Side-chain requirements of a minibinder against MqsA

The binding site on MqsA, a bacterial antitoxin and transcriptional regulator, poses a mixed chemical problem. Nonpolar side chains lie among charged residues and exposed backbone groups, so a binder must cover the former while replacing the hydrogen bonds that the polar groups would otherwise make with water.

Target sequence: MKHFCLQCDDGTELVHERRDLSIHADEYVDNVAQVSGWHCPVCGECEFDAGEGARYTQALAALRAKANEQRAAAIRATCKNLGLRQAEAGRLLGGGA

Starting 63-residue minibinder: MKNKSKEAVNIGIAAKNAAKDGDIELAKELLKEIEQVDFDDEELRRKAIRYYNRALKIIEKLQ

A model of the two together, with the target as the first chain:
């Protein structure tokens, strides 16, 4: 049975193959390796084989969780640095490093 | 931001996948996230919206 690209919607046929798909969260980029499915050679759309969709979603969730933790850590570091700068100002000047 | 637009496309794919797997709650949560994206790329916006609509269709069939 033939598979047509729903994104192109012009009769472009999907090709069944394994292809790396990129995922993005904030500034982080990762790949979901060798996704088995019906891929569009024109626009990159994919109709996932059984289990591959769950693998993609799980990988995206993991990347987004990592990005959220990195953002939270950055916020904590900024707050700590602000407190550190206040302590540094309280010493009024460094005579000793 | 282009990273937010690309992320929205990825979330759209994940929403479609979750809907196809019957995880309606996850699919709905992911669709809500797409609704809140401030897109800065029209091509990526169209891609995300197509995935959004496809996920909605699947959800409607399962209800």
């Amino acid at each position: 049975m033939k598979h047509f690209c729903l994104q192109c919607d012009d009769g472009t046929e999907l090709v069944h193959e394994r292809r790396d798909l990129s995922i993005h969260a904030d500034e982080y980029v990762d790949n979901v390796a060798q996704v088995s499915g019906w891929h569009c050679p024109v626009c990159g759309e994919c109709e996932f084989d059984a289990g591959e969709g769950a693998r993609y979603t799980q990988a995206l969730a993991a990347l987004r969780a990592k990005a959220n933790e990195q953002r939270a850590a950055a916020i904590r570091a900024t707050c700590k640095n602000l407190g550190l700068r206040q302590a540094e100002a309280g010493r009024l000047l460094g005579g000793g490093a | 931001m282009k990273n937010k637009s690309k992320e929205a496309v990825n979330i759209g794919i994940a929403a479609k996948n979750a809907a196809k797997d019957g995880d309606i709650e996850l699919a709905k949560e992911l669709l809500k996230e797409i609704e809140q994206v401030d897109f800065d790329d029209e091509e990526l916006r169209r891609k995300a919206i197509r995935y959004y609509n496809r996920a909605l269709k699947i959800i409607e069939k399962l209800q």

All structures were computer models, and the effects on binding were predicted from them rather than measured.

At the start, binder helix 1 ran across the target strand S22 to A25 and the surface formed by target F48, Y56, T57 and L60. Helix 2 reached target R64, and helix 3 lay against target L6, Q7 and E45. Each trial introduced one or more mutations into the current lead, the best binder so far, and was compared with it.

(1) The N10->D variant was predicted to bind about as tightly as the starting design, which remained the current lead. In helix 1, the asparagine had hydrogen-bonded to target Y56 and the backbone of target S22 and H24. Aspartate lost the Y56 and S22 bonds but still rested against target I23 and L60, and a new bond to the H24 side chain may have compensated.

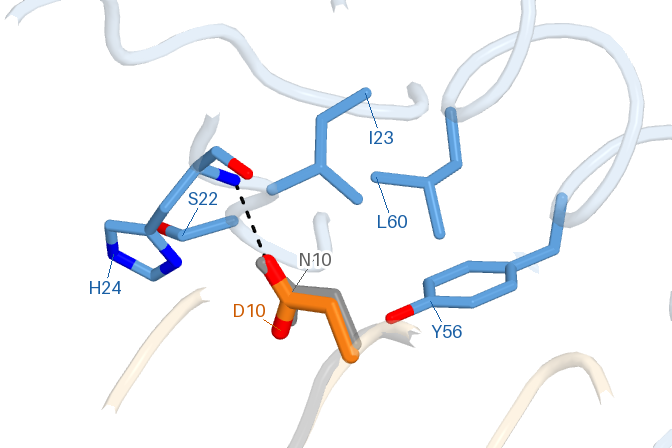
N10->D near target S22, H24 and Y56, with the old side chain in gray, the new one in orange and target residues in blue. Only one of the repeated predictions is pictured each time, with dashes for its possible hydrogen bonds; the text counts only contacts that most of the models share.

(2) Following K16->Y, K20->E and Y51->L, predicted affinity fell far below that of the current lead. Helix 1 lost the bond from K16 to the target C46 backbone and the salt bridge from K20 to target E47. In helix 3, leucine only grazed target Q7, whereas tyrosine had covered Q7 and bonded to target E45. The cost could not be apportioned among the three mutations.

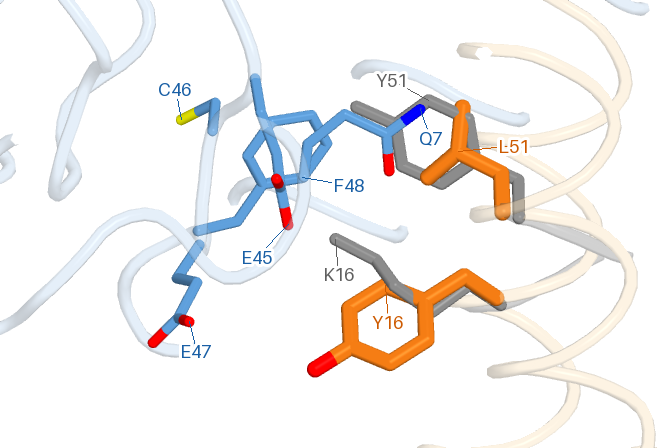
Y51->L and K16->Y with target Q7, E45, C46 and E47.

(3) With E7->D, A14->D and E33->Q, modelled binding deteriorated sharply. No reliable pose emerged, so the new contacts were unknown. Binder E7 (helix 1) and E33 (helix 2) had both paired with target R64, while binder A14 sat against target T57. Shortening one acid, neutralizing the other or burying a new charge could each have been harmful.

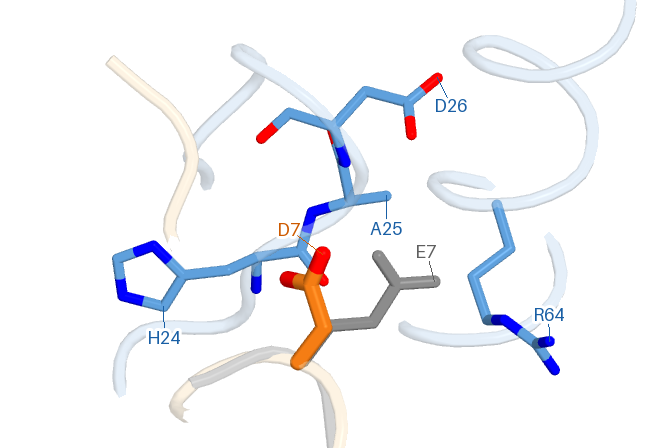
E7->D, laid onto the earlier design's pose, with target H24, A25, D26 and R64.

(4) The I13->Y variant was expected to bind far less tightly than the current lead. The helix 1 isoleucine had nestled against target F48 and Y56, and the variant could not be placed with confidence. This aromatic patch probably lacked room for a longer, rigid side chain with a polar tip.

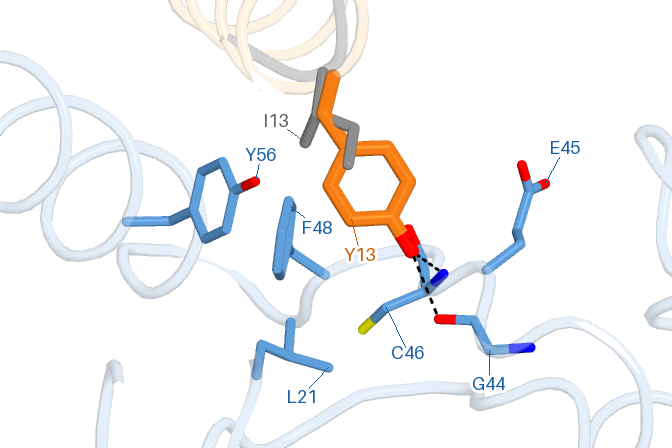
I13->Y among target E45, C46, F48 and Y56.

(5) Taken alone, A14->Y was predicted to weaken binding greatly. Alanine had presented only a methyl group from helix 1 to target T57. The variant's binding geometry was uncertain, but a large ring here would plausibly hold the two helices apart.

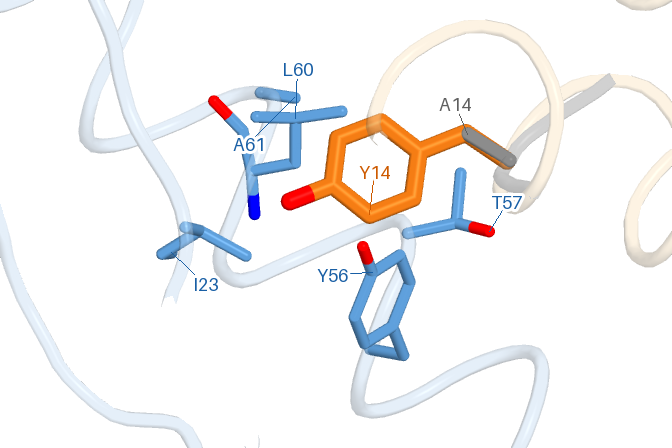
A14->Y, superimposed on the earlier design's pose, with target Y56, T57 and L60.

(6) Computed affinity was maintained after N17->G, and the current lead was kept. The helix 1 asparagine had contacted target F48 and bonded to the target G53 backbone, whereas glycine scarcely reached F48. Gains elsewhere, including a salt bridge from binder R50 to target D9, may have offset the loss.

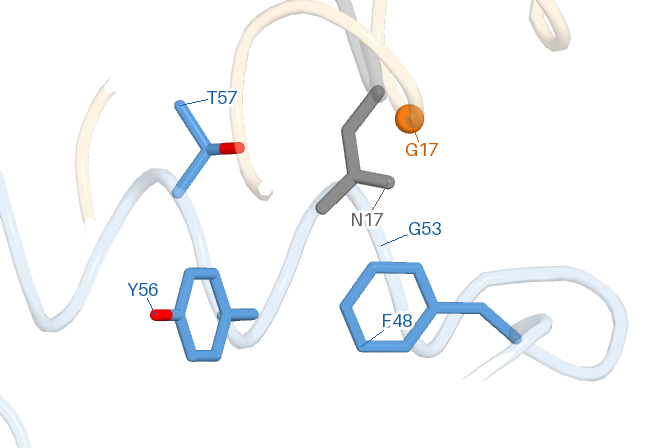
N17->G beside target F48, G53 and T57.

(7) With R50->K, predicted binding improved, and the variant became the current lead. Both side chains lay against target Q7 from helix 3, but lysine also donated a hydrogen bond to its backbone. The shorter side chain may have positioned its charged tip better for that carbonyl.

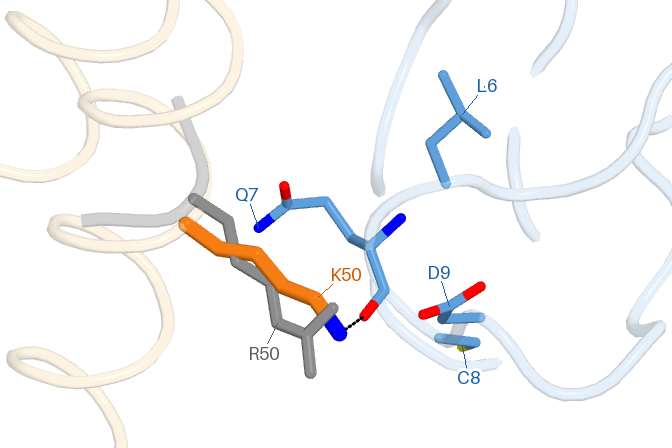
R50->K alongside target L6, Q7, C8 and D9.

(8) The N10->S variant was computed to bind less tightly than the new lead. Serine retained the bond to the target H24 backbone and the contact with target L60, but lost target S22, I23 and Y56. It was probably too short to bridge the target's strand and helix as the amide had.

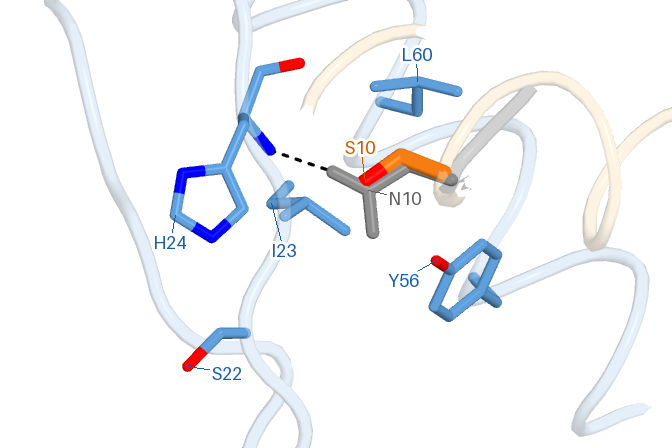
N10->S with target S22, I23, H24, Y56 and L60.

(9) Taken together, M1->Y, N10->Y and K50->N were predicted to bind the target far more weakly. Binder position 1, in a loop, made no lasting contact in either form. Binder Y10 lay along the target strand without any of the asparagine's hydrogen bonds, a plausible but unisolated cause. Binder N50 gave up a positive charge, though it bonded to target Q7 and the target L6 backbone.

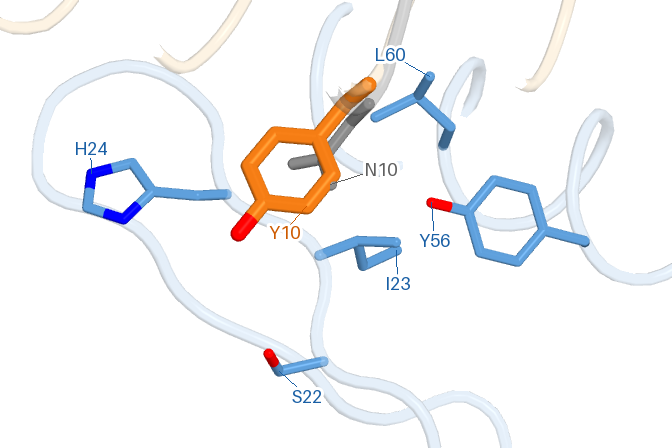
N10->Y against target S22, I23, H24 and L60.

(10) Modelled affinity decreased following R54->Q. From helix 3, arginine had formed a salt bridge with target E45 and a hydrogen bond with target Q7. Glutamine kept only the packing against target L6, and binder K16 also lost its backbone bond to target C46. Charge and reach both appeared to matter here.

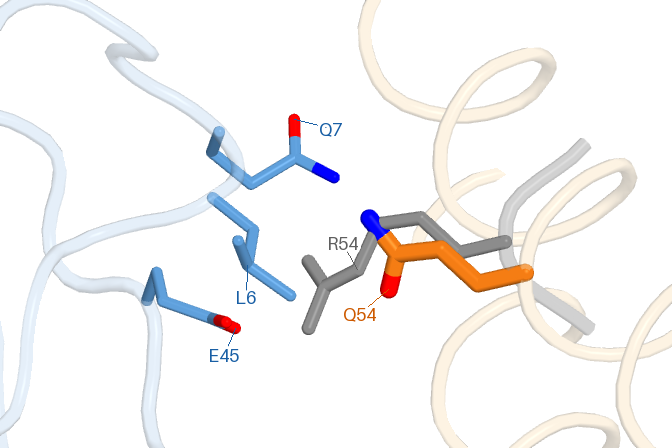
R54->Q near target L6, Q7 and E45.

(11) With K16->R, L30->P and E33->D, predicted binding deteriorated severely. Binder R16 preserved the lysine's bonds to target E45 and C46 and added a salt bridge to target E47. The damage more likely arose in helix 2, where the shorter D33 lost the salt bridge to target R64 and proline could have distorted the backbone.

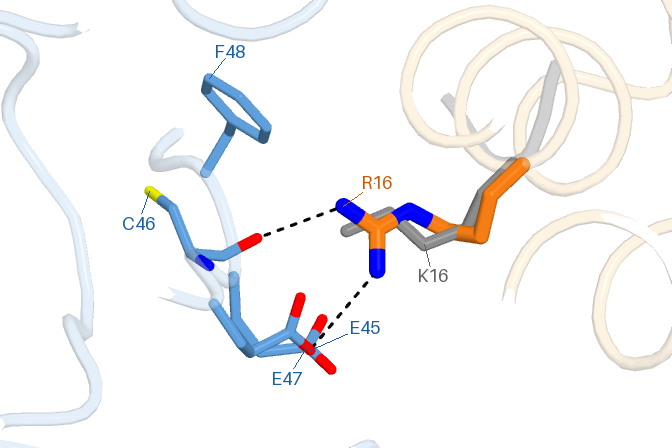
K16->R with target E45, C46, E47 and F48.

(12) The D21->Q variant was expected to bind about as tightly as the current lead and was not adopted. The helix 1 aspartate had no persistent partner, and glutamine merely brushed target G53 and A54, apparently too lightly to matter.

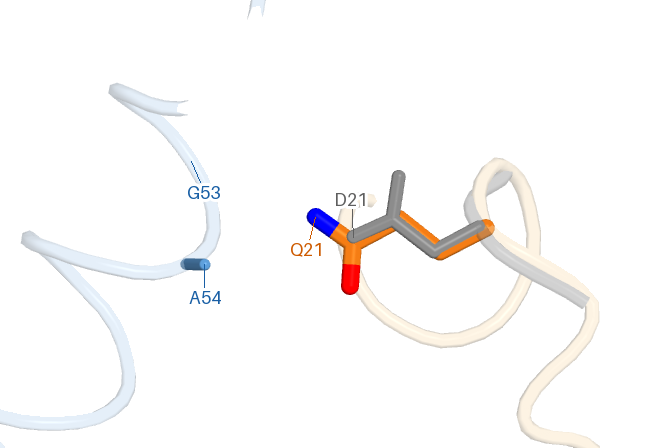
D21->Q next to target G53 and A54.

(13) On its own, K6->F left predicted binding about level, and the current lead stood. Both residues leaned from helix 1 onto target H24, suggesting that an aromatic ring could substitute for the lysine's hydrocarbon stem and that the charge was dispensable.

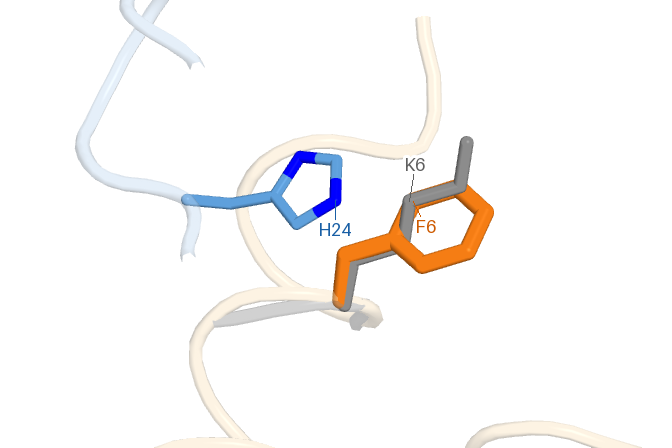
K6->F beside target H24.

(14) Computed affinity dropped steeply after N17->E, Y51->N and R54->T. Binder E17 still contacted target F48 and G53, but helix 3 largely disengaged. There, N51 hardly reached target E45, T54 had no stable partner, and K47 and K50 lost hydrogen bonds to target Q7. These losses seemed the likelier cause.

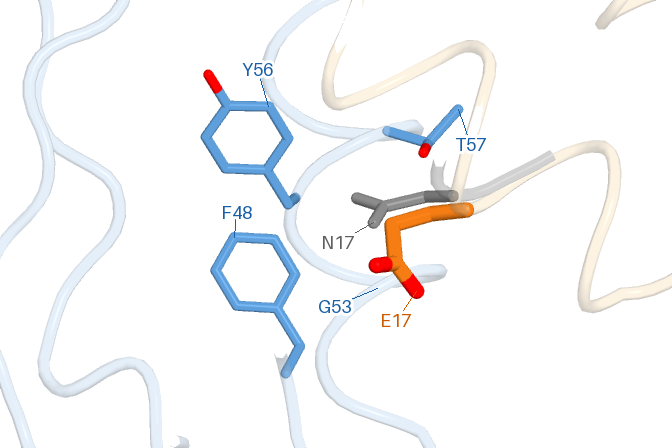
N17->E with target F48, G53, Y56 and T57.

(15) With K16->R, D21->Q and K47->R, modelled binding improved, and all three were carried into the current lead. Binder R16 held the bonds to target E45 and C46, and binder Q21 settled against target A54. In helix 3, R47 kept the lysine's hydrogen bonds and added packing against target C43. Binder N17 also gained a bond to target T57. Several small gains may have added up, since D21->Q alone had been neutral.

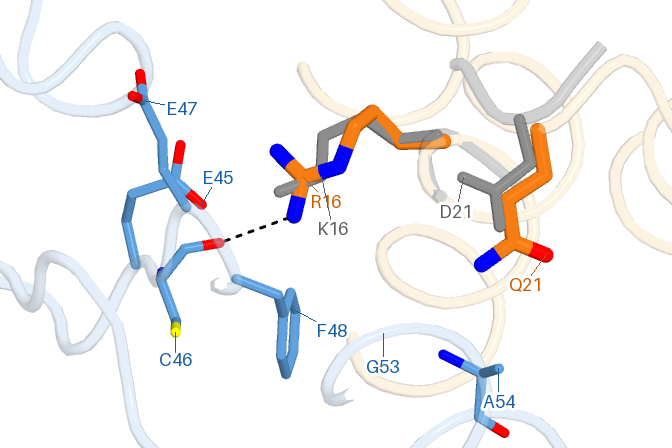
K16->R and D21->Q with target E45, C46, G53 and A54.

(16) The K6->A variant was predicted to bind far less tightly than this new lead. Alanine still touched target H24, and binder K20 gained a salt bridge to target E47. A methyl group may cover the histidine less well, but the contacts did not explain so large a decline.

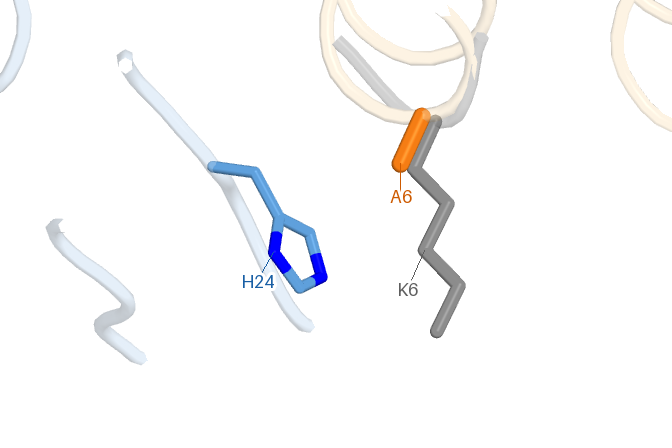
K6->A next to target H24.

(17) In combination, K6->A, N17->E and L30->Y were expected to match the current lead, which was retained. Binder A6 still met target H24, binder E17 lost the hydrogen bonds to target G53 and T57, and Y30 in helix 2 skimmed target T57 and A61. The penalty of K6->A thus appeared to depend on context, although no contact accounted for its disappearance.

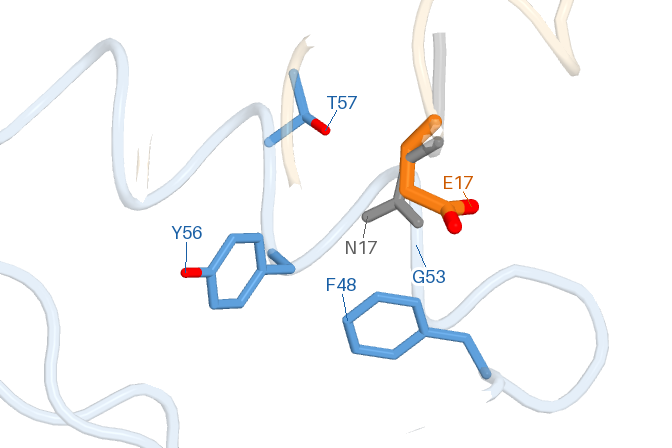
N17->E near target F48, G53 and T57.

(18) Predicted affinity was maintained following N10->S, I13->M and N17->E, leaving the current lead in place. Flexible, nonpolar methionine preserved the packing against target F48 and Y56. Binder S10 and E17 both made fewer hydrogen bonds than the asparagines, and it was unclear why serine, unfavorable alone in trial 8, was tolerated here.

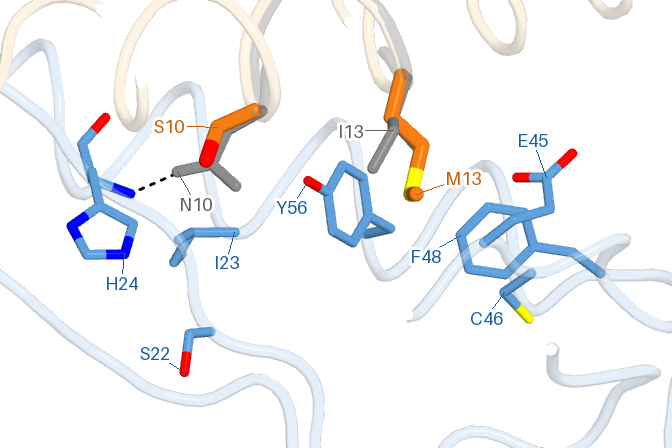
N10->S and I13->M with target S22, H24, F48 and Y56.

(19) With R16->A, Q21->N and R54->K, computed binding deteriorated greatly. Binder A16 lost both target E45 and C46, and binder N21 only just reached target A54. Binder K54 kept the salt bridge to E45 but not the contacts with target L6 and Q7. Every substitution shortened a side chain, so lost reach may have contributed at each position.

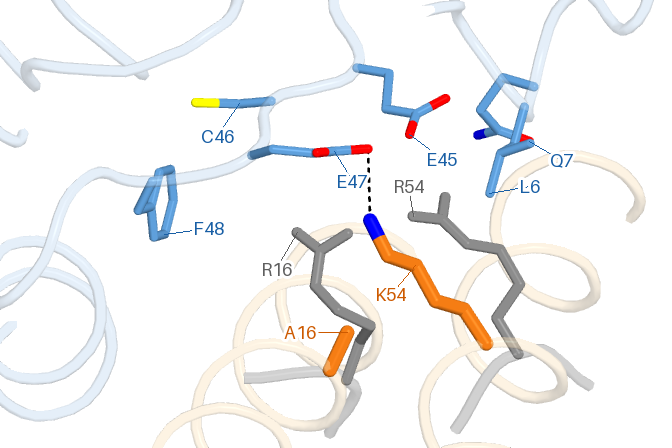
R54->K and R16->A with target L6, Q7, E45 and C46.

The best design overall came from trial 15 and carried K16->R, D21->Q, K47->R and R50->K. It was predicted to bind far better than the starting design, with a confidently modelled interface.

Final sequence: MKNKSKEAVNIGIAARNAAKQGDIELAKELLKEIEQVDFDDEELRRRAIKYYNRALKIIEKLQ

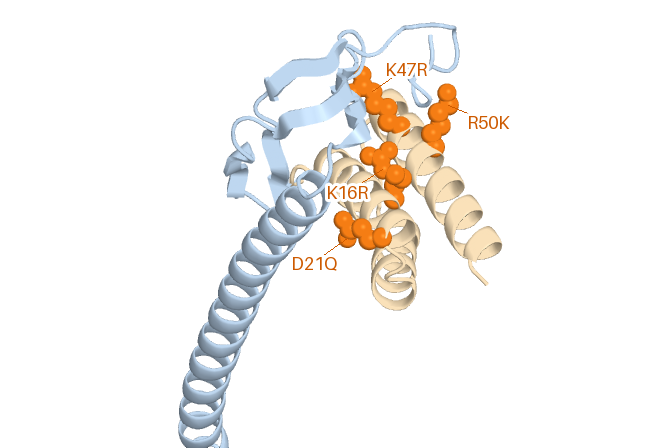
The final complex, with the target in pale blue, the binder in pale orange and side chains that differ from the start as orange spheres.

Along binder helix 1, the predictions favored a close-fitting center: isoleucine, or possibly methionine, at position 13 against target F48 and Y56, and a small residue at 14 against target T57. Position 10 was best served by asparagine or aspartate bonding to the target strand, and position 6 was safest with a side chain large enough to cover target H24. Position 17 was comparatively permissive.

Around this center, the predictions favored long polar side chains: binder R16, Y51 and R54 converging on target E45, binder R47 and K50 bonding to the target's loop backbone, and binder Q21 resting on target A54. Of these, only K50 and R54 were shown to be beneficial by single mutations. The predictions argued against tyrosine at binder positions 13 or 14 and glutamine at 54. On the weaker evidence of combined mutations, they also disfavored proline in helix 2, loss of the glutamate that reached target R64, and shorter side chains facing target E45.